Q: The target is a Txe/YoeB family addiction module toxin from Lactobacillus: MDLIWTDRAWNEYLTWYSKGESKIVKRINKLIEDIKRHPYTGIGRPEGMQKDSQHRWARRVTHSDRLVYCIEDHRLVIYSCMTHYEGFKNDK

The starting antibody Fv, numbered sequentially along each chain, is: VH: QVQLVESGPEMRKPGESLKISCKTSGYISSKYLIAWVRQLPGKGLQWMGIIIPNTGQTRYHPSVQGHVTMSTDSSLTTAYLQWSSLKASDTGIYYCARVKLYLPGLILFVSWGQGTLVTVSS VL: DIQLTQSPDSLAVSLGERATINCKSSQSLFDSEVNRNYLAWYQHKSGQPPKLLFFWATTRASGVSDRFSGSGSGTDFTLTIDNLQAEDVALYYCQHTSYFNPNFGQGTKLEIK

Predicted complex (target, then binder):
């Protein structure tokens, strides 16, 4: 399965690295490897993002940060990995 | 074909400034990082630091923090290693390398420049 | 910081024989979640840039001869060169590939006996 990083996700991943957050970088890598094996189950409390037109999923990176991803055409696309996704809050 | 081409040999006196370069070609990607690795006389390879060309962010080995500066050009194809004040102990060979950051086992130096000899003597 | 100690510091081996280079890590490099060791090997021939030989301790990089093999796990790792040829004369380095402080071993010089 090919791994694709959006520019946002890649810059957030490199920001964790540049800050010296080794545990967080390792956590993200472990989440990605787990997603490749079982995209919708496993570590990090996988959760489908309701009302998302791209059918994205999230897994926990830290208490406040999520790995947001999607599987499309046998590709794993990473959309973000630093900020908690709030896609379920009211449209305002 | 990926290539890293470093600037030529340099001779300097202690206290002088120097900027050496590493030009990448063949494959240019914001998904790769550039590292600098040195070999001092009678020593093995020593990692100096990594630069993220797309953002300009850097991470230095503590032994060179504050002594060198890494940067890139605006086209993101050339990385630089710079001293504001050289020491005789800086004499050595300086390699740039492409870094693959995402693989299990993460910091791999996957492509290397040919090395720049820097000689610092009175 | 993780320290890597190579042995021997230098080694002389006859053509056609086997060379063995050891690398010991001060901490385990094994990650049980991905079942991999975070160790790489490099070859550094005189007048050439370093070349990646192995990663994950045992995975051969592209273009590396089948005469080379990597083995070991945890804290103890080995690079083996079978049927030694003159072109194998080089310095050999192990390197841990940890995210924040990659370090090399001190190197092992391989020569023809």
């Amino acid at each position: 399965m090919d791994l694709i990083w959006t520019d946002r996700a890649w810059n957030e991943y490199l920001t964790w690295y540049s800050k010296g957050e080794s545990k967080i970088v390792k956590r993200i890598n472990k989440l990605i490897e787990d997603i490749k094996r079982h995209p919708y189950t496993g570590i990090g409390r996988p959760e489908g993002m309701q009302k998302d037109s791209q059918h994205r999923w999230a897994r926990r990176v830290t208490h406040s940060d999520r790995l947001v991803y999607c599987i499309e055409d046998h590709r794993l696309v990473i959309y973000s990995c630093m900020t908690h996704y709030e896609g379920f809050k009211n449209d305002k | 074909q990926v290539q890293l081409v470093e600037s030529g040999p340099e001779m300097r006196k202690p206290g002088e400034s120097l900027k050496i370069s590493c030009k990448t070609s063949g494959y240019i990607s914001s998904k790769y990082l550039i590292a600098w690795v040195r070999q001092l006389p009678g020593k093995g390879l020593q990692w100096m630091g990594i630069i993220i060309p797309n953002t300009g962010q850097t991470r230095y080995h503590p032994s060179v923090q504050g002594h060198v500066t890494m940067s890139t050009d605006s086209s993101l194809t050339t990385a630089y290693l710079q001293w504001s004040s050289l020491k005789a102990s800086d004499t050595g060979i300086y390699y740039c390398a492409r870094v693959k950051l995402y693989l299990p086992g993460l910091i791999l130096f996957v492509s290397w420049g040919q090395g720049t000899l820097v000689t610092v003597s009175s | 910081d993780i320290q890597l100690t190579q042995s021997p510091d230098s080694l002389a081996v006859s053509l056609g024989e086997r060379a063995t280079i050891n690398c010991k890590s001060s901490q385990s490099l094994f990650d049980s979640e991905v079942n991999r060791n975070y160790l790489a090997w490099y070859q550094h021939k005189s007048g050439q840039p370093p070349k990646l030989l192995f990663f994950w301790a045992t995975t051969r990089a592209s273009g590396v001869s089948d005469r080379f093999s990597g083995s070991g796990s945890g804290t103890d790792f080995t690079l083996t060169i079978d049927n030694l040829q003159a072109e194998d004369v080089a310095l050999y380095y192990c390197q841990h590939t940890s995210y924040f402080n990659p370090n090399f071993g001190q190197g092992t010089k391989l020569e023809i006996k």

A: Every structure and outcome here is a computer prediction, with nothing measured in a lab.

Q: What do heavy-chain I50N, I52L and L106Y do with light-chain Y99K?

A: Heavy-chain I50 and I52 rest against target Y17 and L14, while L106 has no stable partner. Light-chain Y99 touches target V25 and K26 and hydrogen-bonds to N29. The modelled interface deteriorates. No reliable pose emerges, so the cause is unclear.

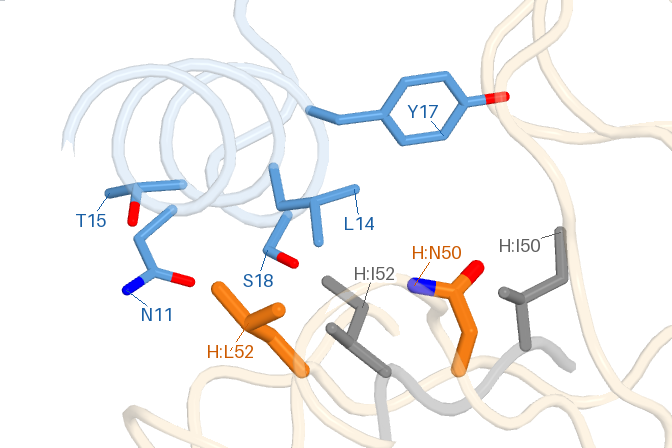
Heavy-chain I52L and I50N near target L14 and Y17, with old side chains gray, new ones orange and target residues blue. Only one of the repeated predictions is pictured each time, with dashes for its possible hydrogen bonds; the discussion ignores those that don't recur across predictions.

Q: And heavy-chain Q57N with light-chain F100L?

A: Heavy-chain Q57, in CDR-H2, meets target S18; light-chain F100, in CDR-L3, covers target Y17, G20, E21, S22 and V25. Predicted affinity holds steady. The asparagine grazes target S18 and the leucine keeps only Y17 and G20, suggesting the ring's broad coverage adds little.

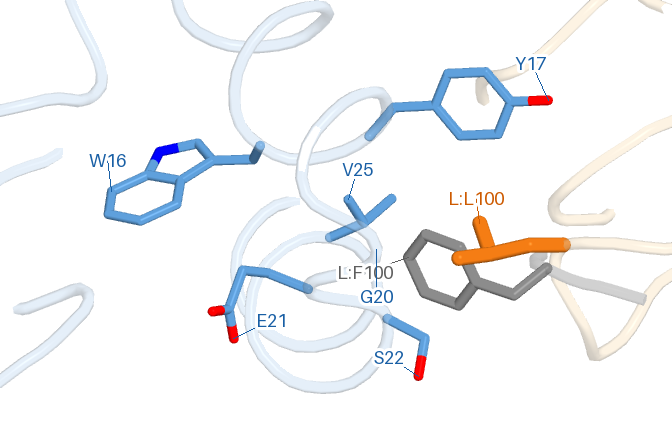
Light-chain F100L beside target Y17, G20 and V25.

Q: What about heavy-chain Q57D and light-chain F100S, at those same contacts?

A: The variant scores about level with the start. The aspartate brushes target T15 and S18, and the serine makes no lasting contact, so the ring again looks dispensable.

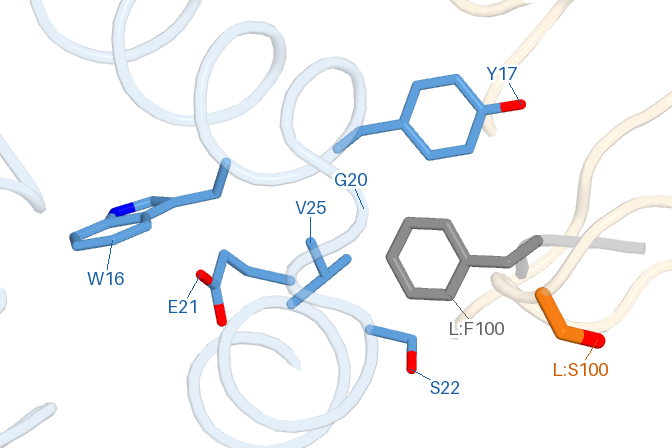
Light-chain F100S near target Y17, S22 and V25.

Q: How do heavy-chain L33Y and R59Y fare?

A: Heavy-chain L33, in CDR-H1, lies against target L14 and Y17, and heavy-chain R59 also meets that tyrosine. Predicted affinity falls. The pose is uncertain, though two added rings might crowd the target helix.

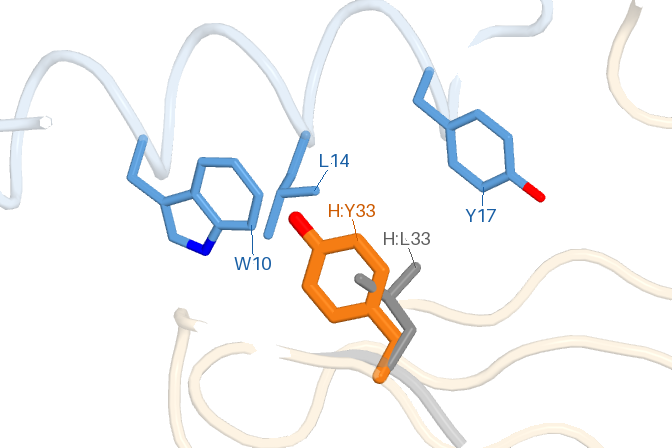
Heavy-chain L33Y, overlaid on the earlier pose, near target W10, L14 and Y17.

Q: Take heavy-chain K31D, L33H and Y102F with light-chain D31E.

A: Heavy-chain K31 forms a salt bridge with target D7 and touches W10. Heavy-chain L33 covers target L14 and Y17, heavy-chain Y102 skims target L3 and W5, and light-chain D31 has no regular contact. This scores below the start, without a dependable pose. Charge repulsion from target D7 or loss of the leucine's nonpolar packing could be responsible.

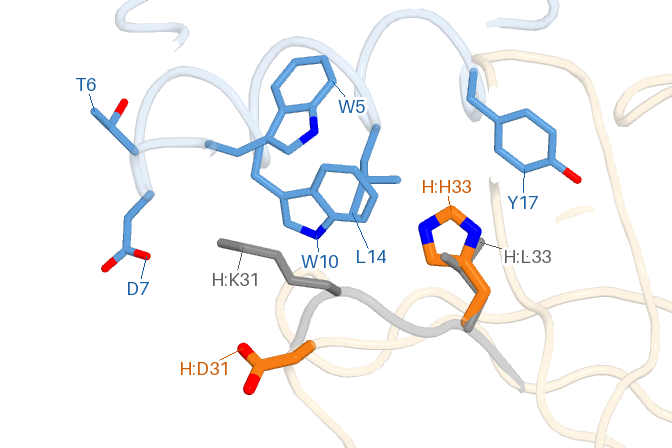
Heavy-chain K31D and L33H, overlaid on the earlier pose, near target D7, W10, L14 and Y17.

Q: What follows from heavy-chain K31S and I52Y?

A: These replace the partners of target D7 and W10, and of L14, respectively. The modelled interface deteriorates and the pose is unresolved. Serine cannot form the salt bridge and tyrosine may be too bulky, but neither edit is isolated.

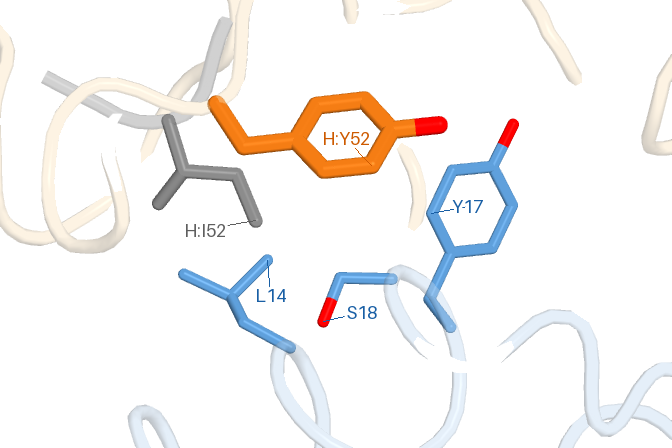
Heavy-chain I52Y near target L14, Y17 and S18.

Q: And heavy-chain I50V, N54Y and T55I with light-chain F100Y?

A: Heavy-chain I50 touches target Y17, heavy-chain N54 hydrogen-bonds to target N11, and heavy-chain T55 has no settled partner. Light-chain F100 spans the target's Y17 to V25 patch. Predicted affinity is roughly unchanged, although the pose is too uncertain to explain why.

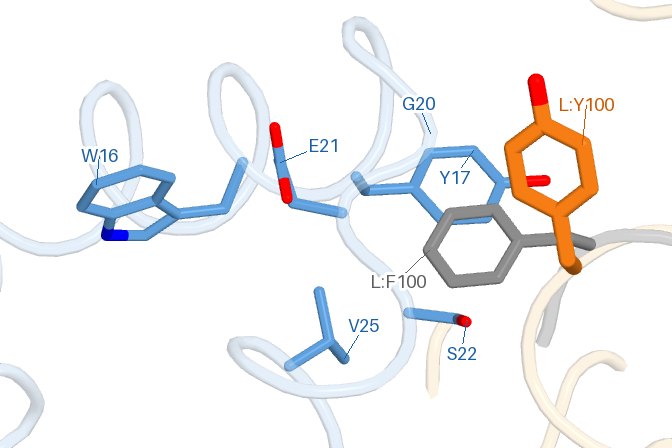
Light-chain F100Y near target Y17, G20 and V25.

Q: What happens with heavy-chain I52Q and Q57V?

A: The old CDR-H2 residues touch target L14 and S18, respectively. The modelled interface improves greatly, and both edits enter the best design so far. The glutamine packs against target L14 and T15 and hydrogen-bonds to T15 and the N11 backbone. The valine meets target S18 and K19, while heavy-chain R59 gains a bond to the target Y17 backbone. Glutamine plausibly suits this partly polar helix face by adding bonds while keeping the packing, though the two edits share the credit.

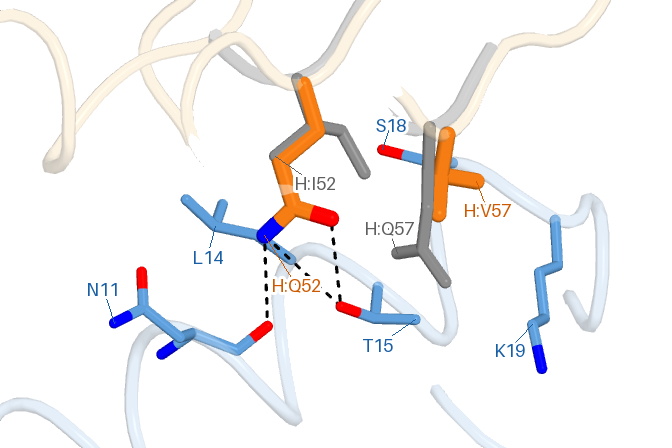
Heavy-chain I52Q and Q57V, with the old binder overlaid on the new pose, near target N11, L14, T15, S18 and K19.

Q: On that design, what do heavy-chain R59K and L101F do with light-chain Y99Q and P102L?

A: Heavy-chain R59 bonds to the backbone of target Y17 and S18, and heavy-chain L101 contacts target W10, Y13, L14 and Y17. Light-chain Y99 covers target S22, V25, K26 and N29, while light-chain P102 grazes target Y17. Predicted affinity falls sharply. The phenylalanine and leucine keep their predecessors' partners, and the glutamine bonds to target Y13, Y17 and N29. The lysine, however, makes only glancing contact. Losing arginine's backbone bonds or tyrosine's broad packing may outweigh the new bonds.

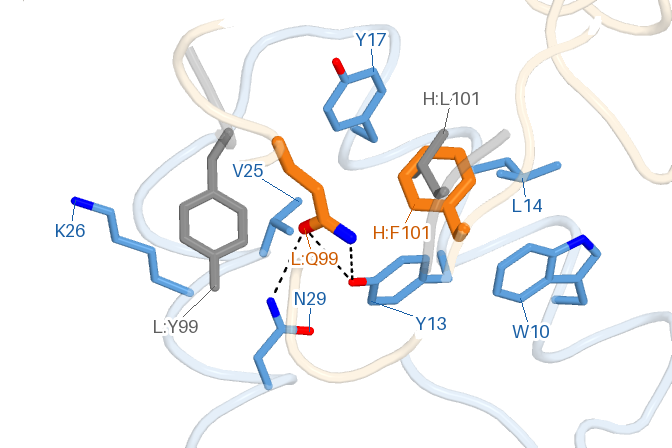
Light-chain Y99Q and heavy-chain L101F among target W10, Y13, Y17 and N29.

Q: How about heavy-chain I28T and Q52V with light-chain E33T and Y99S?

A: Heavy-chain I28 has no steady partner, whereas heavy-chain Q52 bonds to target N11 and T15. Light-chain E33 touches target K30, and light-chain Y99 covers target S22, V25, K26 and N29. The variant scores far below the best design so far. The pose moves, the valine touches target L14 and Y17 without hydrogen bonds, and the other new residues make no stable contact. Losing both the glutamine and tyrosine anchors is a likely reason.

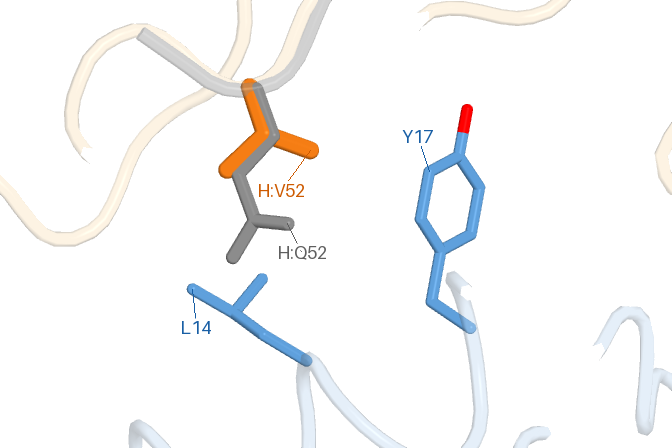
Heavy-chain Q52V, with the old binder overlaid on the new pose, beside target L14 and Y17.

Q: And heavy-chain L33Y with I107A?

A: Both old residues lie against target Y17, and the leucine also meets L14. The modelled interface deteriorates severely, leaving no trustworthy pose. Enlarging one side chain and shrinking the other may spoil the fit around target Y17.

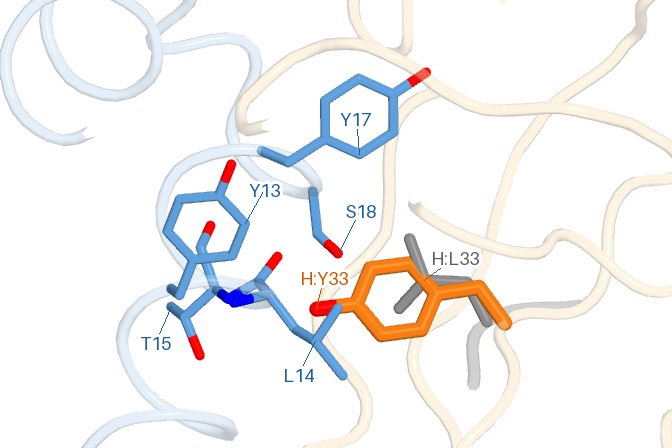
Heavy-chain L33Y, overlaid on the earlier pose, near target L14 and Y17.

Q: What comes of heavy-chain I107P and light-chain V34Y?

A: Heavy-chain I107, in CDR-H3, touches target Y17; light-chain V34, in CDR-L1, now lacks a consistent partner. Predicted affinity rises, and both edits are kept. The proline retains target Y17, and the tyrosine reaches target N29 and E33, bonding to the N29 backbone, although light-chain Y99 loses its hold there. The longer reach may help, as may proline stiffening its loop.

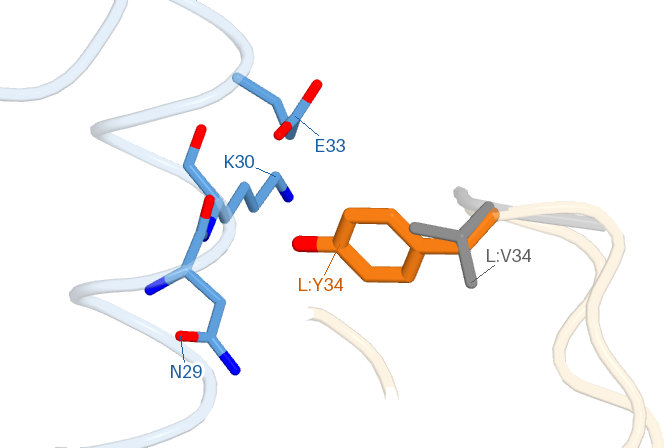
Light-chain V34Y beside target N29, K30 and E33.

Q: From there, what about heavy-chain S30T and T58K with light-chain E33T and F100S?

A: The first three positions only brush the target, at N11 and L14, S18, and K30, respectively. Light-chain F100 covers the target's Y17 to V25 patch. This scores above the best design so far, and all four edits carry forward. The new residues touch little, but heavy-chain R59 gains packing and another bond with target Y17. Removing the ring may give it room, though the same serine edit brought no gain in an earlier round.

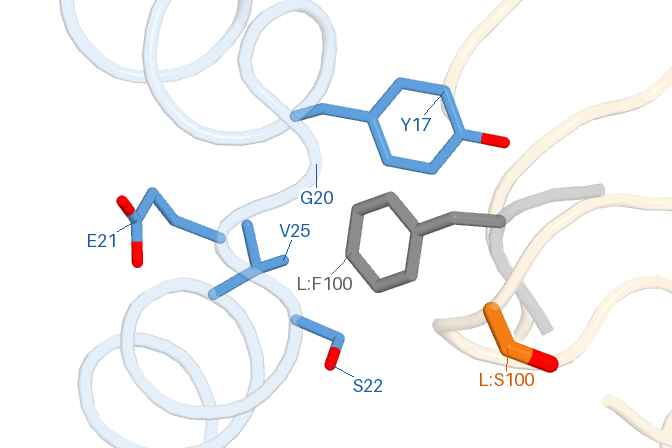
Light-chain F100S near target Y17, G20 and S22.

Q: What do heavy-chain L33F and R59Y do?

A: The leucine contacts target L14 and Y17; the arginine bonds to target Y17 and S18 and touches G20. Predicted affinity falls steeply, with no credible pose. Rings may fit poorly here, and tyrosine is unlikely to reproduce arginine's several bonds.

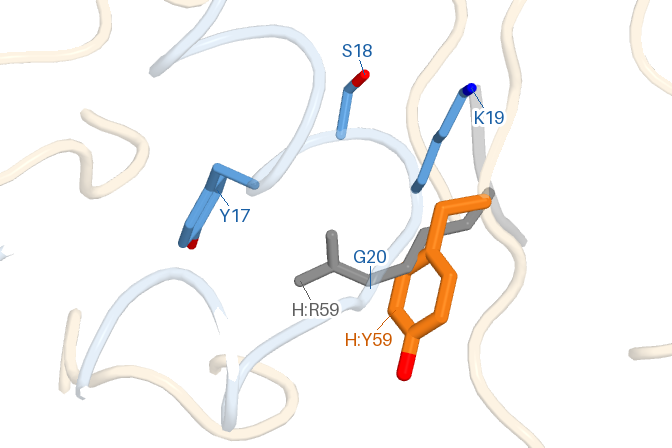
Heavy-chain R59Y near target Y17, S18 and G20.

Q: And heavy-chain L33P with light-chain Y34D?

A: The leucine sits on target L14 and Y17, while the tyrosine bonds to the target N29 backbone and touches E33. The modelled interface deteriorates greatly. Proline keeps both partners, but aspartate makes no lasting contact, and heavy-chain R59 loses its packing on target Y17. Aspartate may be too short or repelled by target E33, and proline may distort its loop.

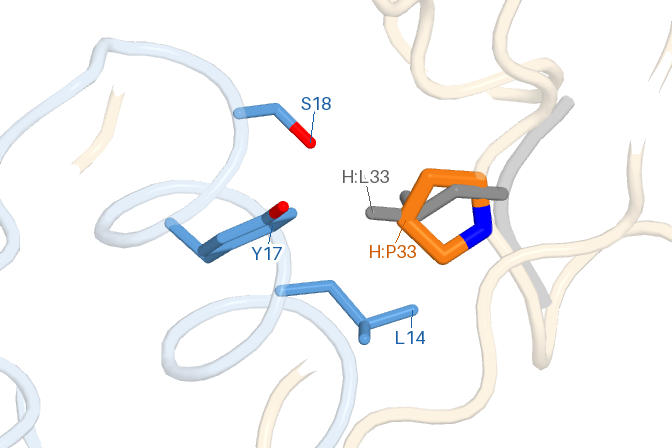
Heavy-chain L33P beside target L14, Y17 and S18.

Q: Which design is best overall?

A: It carries heavy-chain S30T, I52Q, Q57V, T58K and I107P with light-chain E33T, V34Y and F100S. It scores far above the start, with a confidently modelled interface: VH: QVQLVESGPEMRKPGESLKISCKTSGYISTKYLIAWVRQLPGKGLQWMGIIQPNTGVKRYHPSVQGHVTMSTDSSLTTAYLQWSSLKASDTGIYYCARVKLYLPGLPLFVSWGQGTLVTVSS VL: DIQLTQSPDSLAVSLGERATINCKSSQSLFDSTYNRNYLAWYQHKSGQPPKLLFFWATTRASGVSDRFSGSGSGTDFTLTIDNLQAEDVALYYCQHTSYSNPNFGQGTKLEIK

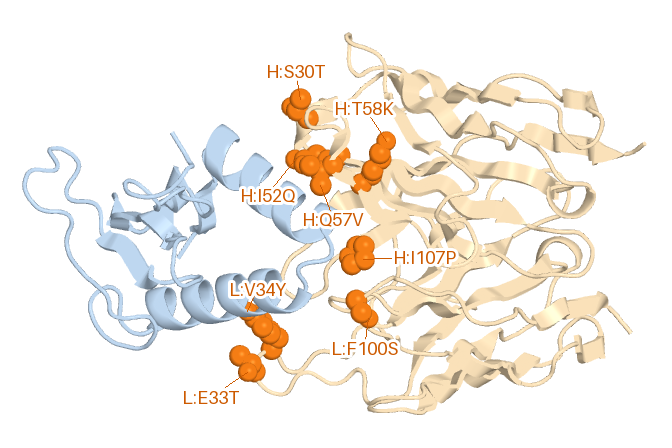
The final complex, with the target pale blue, the binder pale orange and changed side chains as orange spheres.

Q: What does this target want from a binder?

A: The predictions favor nonpolar packing around target L14 and Y17, supplied by heavy-chain L33, I50, L101, L106 and P107. Around that core they favor hydrogen bonders: heavy-chain Q52 and N54 toward target N11 and T15, and heavy-chain R59 toward target Y17 and S18. Small, nonpolar heavy-chain V57 suits target S18 and K19. Tyrosines at light-chain 34 and 99 hold the target's S22 to E33 stretch, while light-chain 100 can be small.

They disfavor replacing heavy-chain L33, especially with a ring, and giving up heavy-chain Q52, R59 or either light-chain tyrosine. Every round combines edits, so these preferences remain inferences.